# Mutating a nanobody against an Ltp-like HTH domain protein

The starting design was a 116-residue nanobody modelled against a putative host cell surface-exposed lipoprotein from Actinomycetota, which contains an Ltp-like helix-turn-helix (HTH) region.

Target: MKPSPSPTVKTTSVKPSVKPSPSPTVKPSVKPSVKPSPKIIVKKETLSQKNAVKAAENYIRIMPFSRDGLIKQLKYEGYSTADATYAVDKLKIDYNKQALKAAETYLDMMAFSRSGLIKQLKYEGYTTKQATYAVDKVGL

Starting nanobody: EVQLVESGGGLVQAGGSLGLSCSASGLLFSMYLMGWYRQAPGKQREFVARILSDITIDYADTVKGRFTISRDNAKNTVYLQMNSLKPEDTAVYYCSSQFSRNLEYWGQGTLVTVSS

Predicted structure:
């Protein structure tokens, strides 16, 4: 009855105290007072996940990306949102460094004011903190 | 590797309009500075317009107010809408892409002829 979308096996015993709600939202309801602590489970990556990781590694080797930008790029290539997100987050990318590389690349091609460069970096999906870090580091 | 293919050129009367497009093949289209340049016979290639994003666009003074550059990253396509065309706009129009100062790609060009 449960789909098995991945070779991941989890032992979980959750009793709903919950109704036939079609809502997977979140929080219906009540639970046993003691939950089993999850043991460390070695998850086996699918081939699609492995390929998405390799693709993400290749992209950041060529050009800087924000987190959301890299996910979008993988989805453009045909990876599912789930596989793209998995791959990007597995790599633990330093997005301050990515934003800095992007800022340097933009300044190599065009002139920007401080506010203009922050705005452009945020447009590309960098957070305000990442964009501000990058723009401070390039001296604007 | 980026390949750029322009289309939309042709013959048009002065005062008319024409839309150019440039299809790019490349995995990183959204990061590229995309542009249009033109070259009239016997002249050097000159800048027309460039676009990094919807909020970062530059035009040559000679085309401001008449030409509009845009891009569609989902289709890997850059557009140049040319209005109020003049005979002086007659040229081969080239699409360009640039990722760094030393990494540029050029299309083959599309001819625009504006007759008086």
């Amino acid at each position: 009855m449960k789909p098995s979308p991945s070779p991941t096996v989890k032992t979980t015993s959750v009793k709903p105290s919950v109704k036939p709600s079609p809502s997977p939202t979140v929080k219906p309801s009540v639970k046993p007072s003691v939950k089993p602590s999850p043991k460390i489970i070695v998850k086996k990556e699918t081939l699609s996940q492995k390929n998405a990781v390799k693709a993400a590694e290749n992209y950041i080797r060529i050009m800087p990306f924000s987190r959301d930008g890299l996910i979008k790029q993988l989805k453009y290539e045909g990876y599912s949102t789930a596989d793209a997100t998995y791959a990007v987050d597995k790599l633990k990318i330093d997005y301050n460094k990515q934003a800095l590389k992007a800022a340097e690349t933009y300044l190599d091609m065009m002139a920007f004011s401080r506010s203009g460069l922050i705005k452009q970096l945020k447009y590309e999906g960098y957070t305000t903190k990442q964009a501000t870090y990058a723009v401070d580091k390039v001296g604007l | 590797e980026v390949q750029l293919v322009e289309s939309g050129g042709g013959l048009v009367q002065a005062g008319g309009s024409l839309g150019l497009s440039c299809s790019a093949s490349g995995l990183l289209f959204s990061m590229y500075l995309m542009g249009w340049y033109r070259q009239a016979p016997g002249k050097q290639r000159e800048f027309v317009a460039r676009i990094l994003s919807d909020i970062t666009i530059d035009y040559a003074d000679t085309v401001k107010g008449r030409f509009t550059i845009s891009r569609d990253n989902a289709k890997n396509t850059v557009y140049l809408q040319m209005n109020s065309l003049k005979p002086e706009d007659t040229a081969v129009y080239y699409c360009s892409s640039q990722f760094s100062r030393n990494l540029e790609y050029w299309g083959q060009g599309t001819l625009v002829t504006v007759s008086s």

Numbering is sequential along each chain and follows no antibody scheme. The binder's CDR1 loop lay over target Y59, M63 and F65, CDR2 covered target M110, F112, Q120 and Y123, and CDR3 reached target M63, T105, D108 and M109. All structures, gains, losses and ties described here were computed rather than measured.

## Round 1: L28Y

Binder L28, in CDR1, rested against target Y59, M63, F65 and Q73. Following L28Y, the complex was predicted to be about equally stable, so the starting design remained the incumbent, the best so far. In a shifted pose, the tyrosine met target K72 and Q73, with a backbone hydrogen bond to Q73 that perhaps offset the lost hydrophobic contacts.

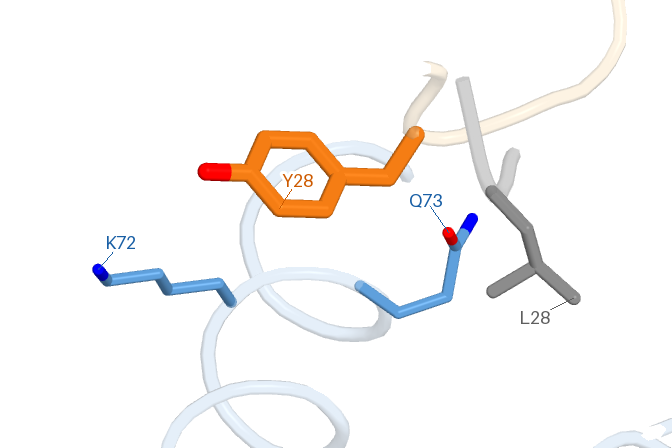
L28Y near target K72 and Q73, with the old binder laid onto the new pose (old side chain gray, new orange, target residues blue). Throughout, dashed lines are the polar contacts of just the one model drawn; the text goes by what most predictions agree on, which may be fewer bonds.

## Round 2: S53Q

Binder S53, in CDR2, hydrogen-bonded to target Q120 and touched Y123. The S53Q variant roughly kept its predicted affinity and was not adopted. Glutamine touched both residues without the hydrogen bond, and new CDR1 backbone bonds to target Y76 and Y106 may have compensated.

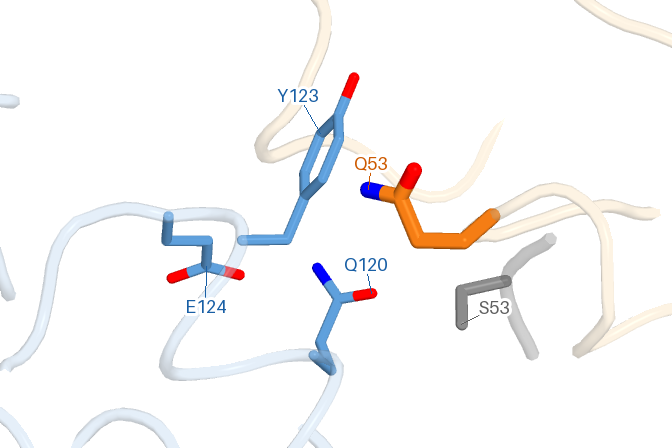
S53Q beside target Q120, Y123 and E124.

## Round 3: S30P+S53E

This pair changed binder S30, which grazed target E124 from CDR1, and S53, the partner of target Q120. The variant was predicted to bind more weakly than the incumbent. No reliable pose emerged. Proline may have strained the loop, or glutamate may have been repelled by target E124, but neither mutation was tested alone.

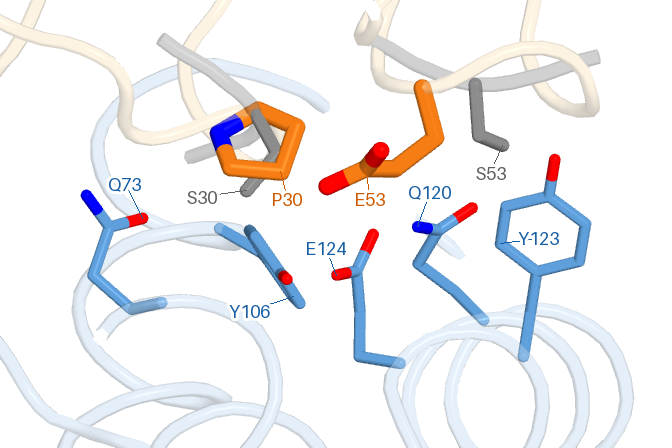
S30P+S53E laid onto the earlier pose, near target Q120, Y123 and E124.

## Round 4: S53A+S100R

Alanine removed the hydroxyl from binder S53, beside target Q120, while arginine replaced binder S100, a CDR3 residue skimming target D108 and M109. Predicted binding was judged worse than the incumbent's. The variant could not be placed with confidence, so its contacts offered no explanation.

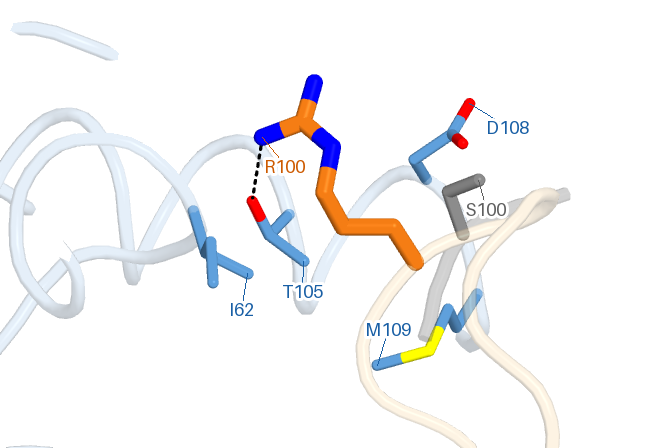
S100R near target I62, T105, D108 and M109.

## Round 5: S53G

Glycine removed the binder side chain that met target Q120 and Y123. Following S53G, the modelled complex was about as stable, and the incumbent stayed. Glycine hardly reached either residue, while binder L28 and M31 found target Y76 and E124, respectively. The serine's hydrogen bond appeared dispensable when the pose could adjust.

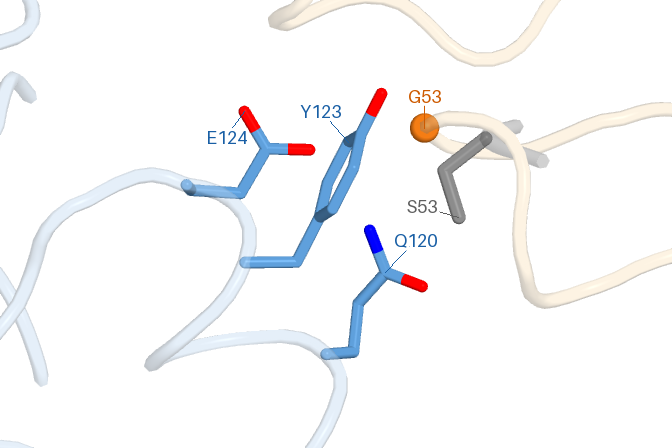
S53G beside target Q120, Y123 and E124.

## Round 6: Y32W+S100D

Binder Y32, in CDR1, leaned on target M63, and binder S100 lay at the edge of the interface. The Y32W+S100D variant kept about the same computed affinity and was set aside. Tryptophan still met M63 and aspartate only brushed target T105 and M109, suggesting that either aromatic ring could serve.

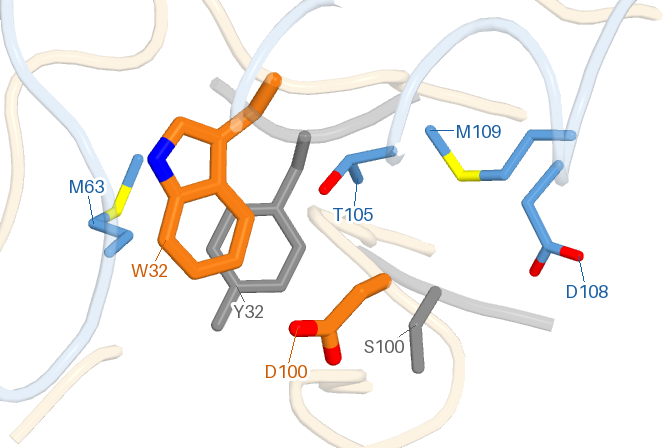
Y32W+S100D with target M63, T105, D108 and M109.

## Round 7: S100K

S100K placed a positive charge where the binder's serine had skimmed target D108 and M109. This binder was expected to bind about as strongly as the incumbent, which was retained. Lysine made only glancing contact with target T105 and M109 and formed no salt bridge to D108, so its charge probably added little.

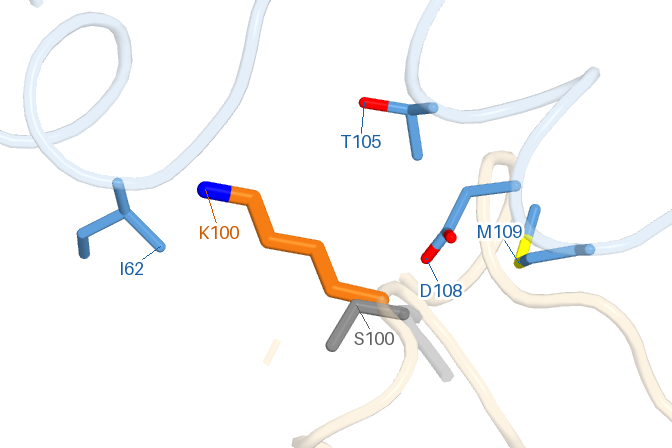
S100K near target I62, T105, D108 and M109.

## Round 8: L28G

L28G removed the binder side chain lying against target Y59, M63, F65 and Q73. Its predicted binding was judged better, and it became the incumbent. The pose shifted, and glycine made a backbone hydrogen bond to Q73. Binder L27 also reached Q73, and binder S30 hydrogen-bonded to target E124. Since tyrosine had formed a backbone bond to Q73 without benefit, the wider rearrangement of CDR1 was the likelier cause.

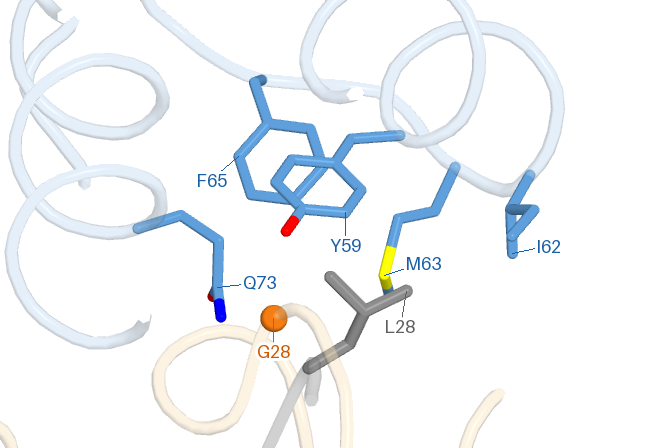
L28G among target Y59, I62, M63, F65 and Q73.

## Round 9: L52N

In the incumbent, binder L52 of CDR2 nestled against target Y106, F112 and Q120. Following L52N, the complex was predicted to be far less stable. Asparagine kept only the Q120 contact, probably because a polar amide was a poor substitute for leucine against aromatic rings.

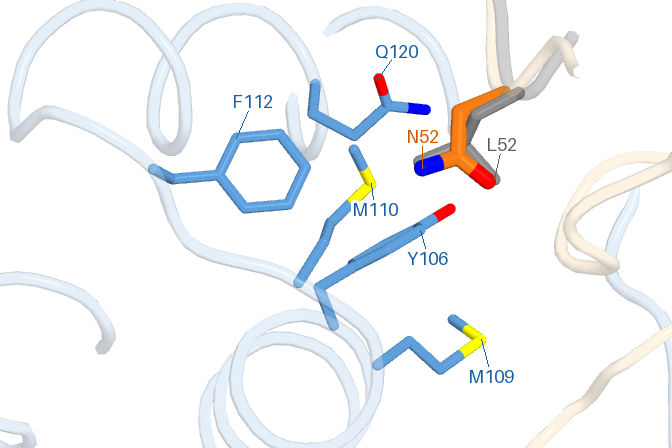
L52N among target Y106, M110, F112 and Q120.

## Round 10: D54E

Binder D54, also in CDR2, lay against target Y123. The D54E variant lost predicted affinity. Glutamate preserved both charge and contact, but CDR1 lost contacts with target Q73, T105 and E124. The longer side chain may have acted indirectly, as nothing local explained the loss.

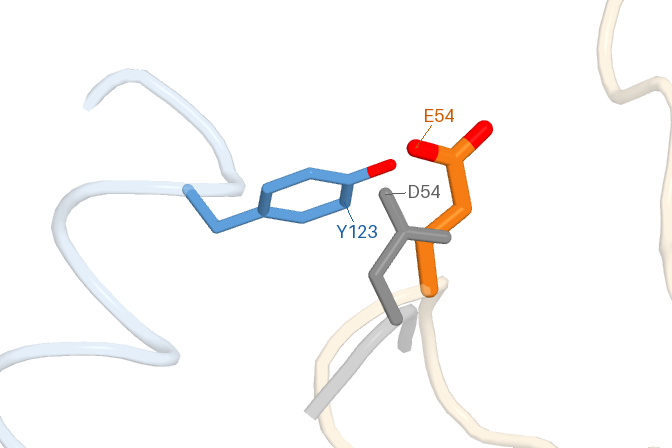
D54E beside target Y123.

## Round 11: L27I+T56K

Binder L27 of CDR1 touched target Y59, I62, M63 and Q73, while binder T56 of CDR2 touched target M110. The L27I+T56K binder was predicted to bind about as strongly as the incumbent and was not kept. Isoleucine added target F65, and lysine added target F112 and a hydrogen bond to the A111 backbone. The cost of immobilizing lysine may have cancelled these additions.

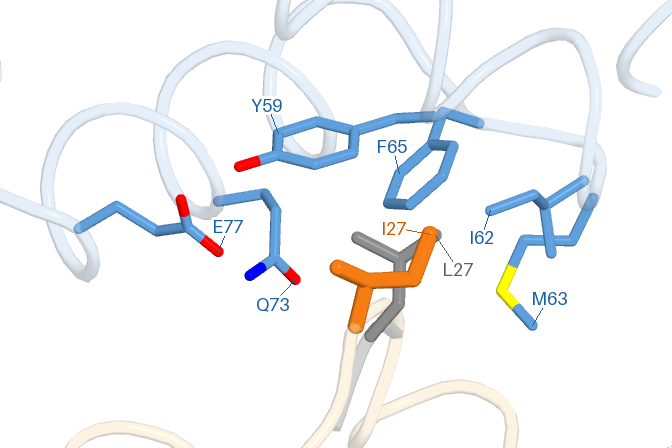
L27I among target Y59, I62, M63, F65 and Q73.

## Round 12: S100T

S100T added a methyl group to binder S100, still only just within reach of target D108 and M109. Computed binding was judged roughly equivalent, leaving the incumbent in place. Threonine merely grazed target T105 and D108, so the methyl probably buried little surface.

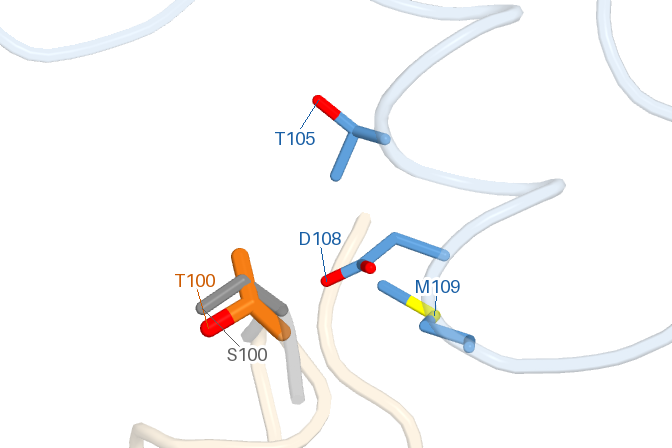
S100T near target T105, D108 and M109.

## Round 13: G28I+F99Y

Binder G28 made its backbone bond to target Q73, and binder F99, in CDR3, sat against target M63 and T105. Following G28I+F99Y, the modelled complex was far more stable, and both mutations entered the incumbent. Isoleucine contacted target Y59 and M63, tyrosine kept the phenylalanine's partners, and binder M31 gained target M63 and F65. Better coverage of this hydrophobic patch plausibly outweighed the lost bonds to target Q73 and E124, although neither mutation could be credited alone.

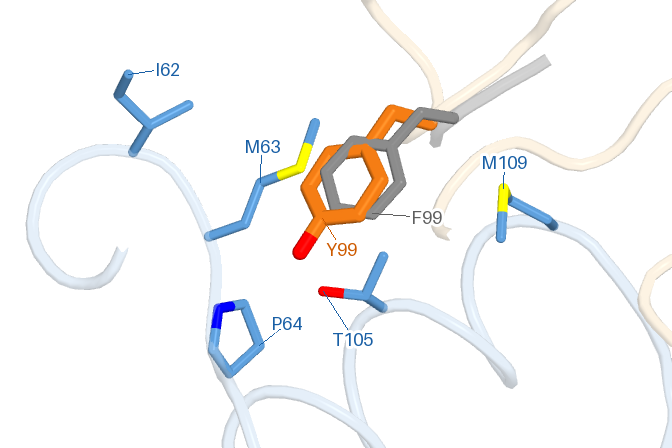
F99Y among target I62, M63, P64, T105 and M109.

## Round 14: S100G

Binder S100, now next to Y99, still made marginal contact with target D108 and M109. The S100G variant gained predicted affinity and became the incumbent. Glycine scarcely met the target, and binder R101 lost its backbone hydrogen bond to D108, so the contacts did not explain the gain. Glycine may have allowed CDR3 a less strained conformation.

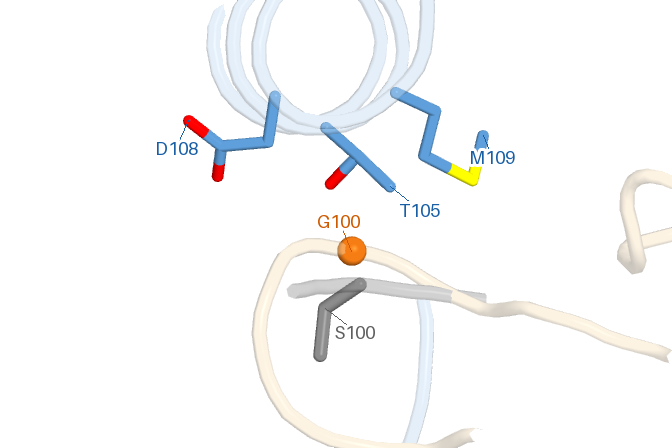
S100G near target T105, D108 and M109.

## Round 15: Y99K

Y99K exchanged the binder ring resting on target M63 and T105 for a flexible, charged chain. This binder was predicted to bind far more weakly than the incumbent. No dependable pose was obtained, but since phenylalanine and tyrosine had both fitted here, the site probably favored an aromatic ring.

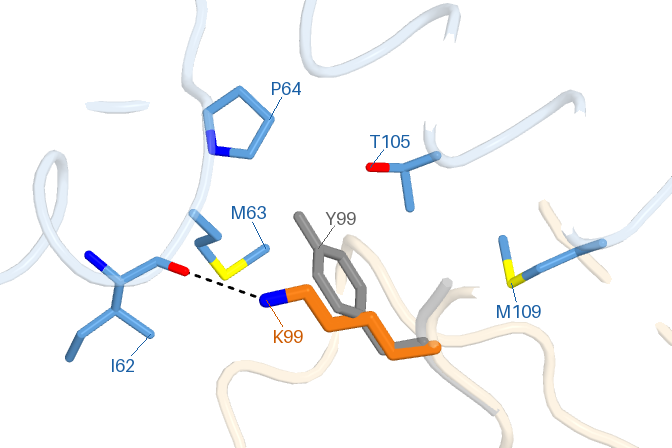
Y99K with target I62, M63, P64, T105 and M109.

## Round 16: T56Y

In the incumbent, binder T56 touched target M110 and F112 and hydrogen-bonded to Q120. The predicted binding of T56Y was judged far worse. Tyrosine kept M110 and F112 and reached target G116, but the Q120 bond disappeared and binder I28 left target Y59 and M63. The bulky ring seemingly displaced the binder enough to disturb CDR1.

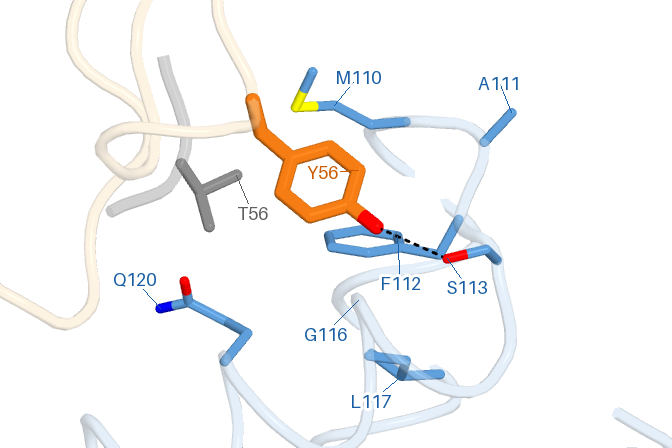
T56Y among target M110, F112, G116 and Q120.

## The resulting design

The best design carried L28I+F99Y+S100G relative to the start. It was predicted to bind far better than the starting nanobody, and its interface was modelled with confidence.

Final nanobody: EVQLVESGGGLVQAGGSLGLSCSASGLIFSMYLMGWYRQAPGKQREFVARILSDITIDYADTVKGRFTISRDNAKNTVYLQMNSLKPEDTAVYYCSSQYGRNLEYWGQGTLVTVSS

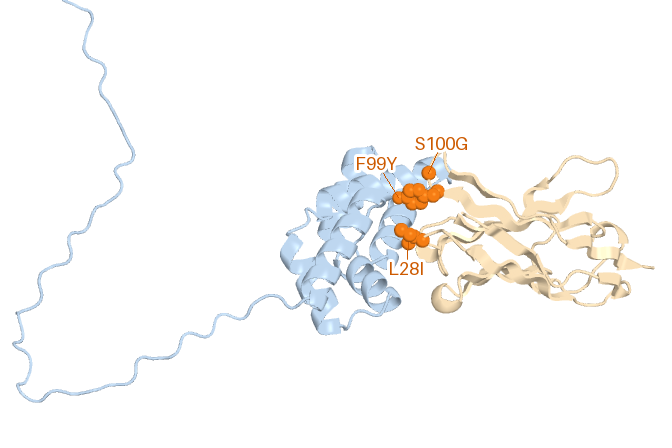
The whole final complex, with the target pale blue, the binder pale orange and the side chains that differ from the start as orange spheres.

## What the target wants from a binder

The predictions favored nonpolar coverage of two methionine-containing patches. Around target M63, they favored binder I28 together with an aromatic Y99, supported by M31 and a ring at position 32. Around target M110, they favored a hydrophobic binder L52 and a compact T56, though lysine was tolerated there alongside L27I. Binder L33, R50 and Q98 also met target M109 or M110, and binder R101 formed a salt bridge with target D108, but these positions were never varied.

At the rim, the predictions preferred aspartate to glutamate at binder position 54 and glycine to serine at 100, while position 53 accepted serine, glutamine or glycine. They disfavored the pairs S30P+S53E and S53A+S100R, and weighed most heavily against a polar amide at 52, lysine at 99 and a bulky ring at 56.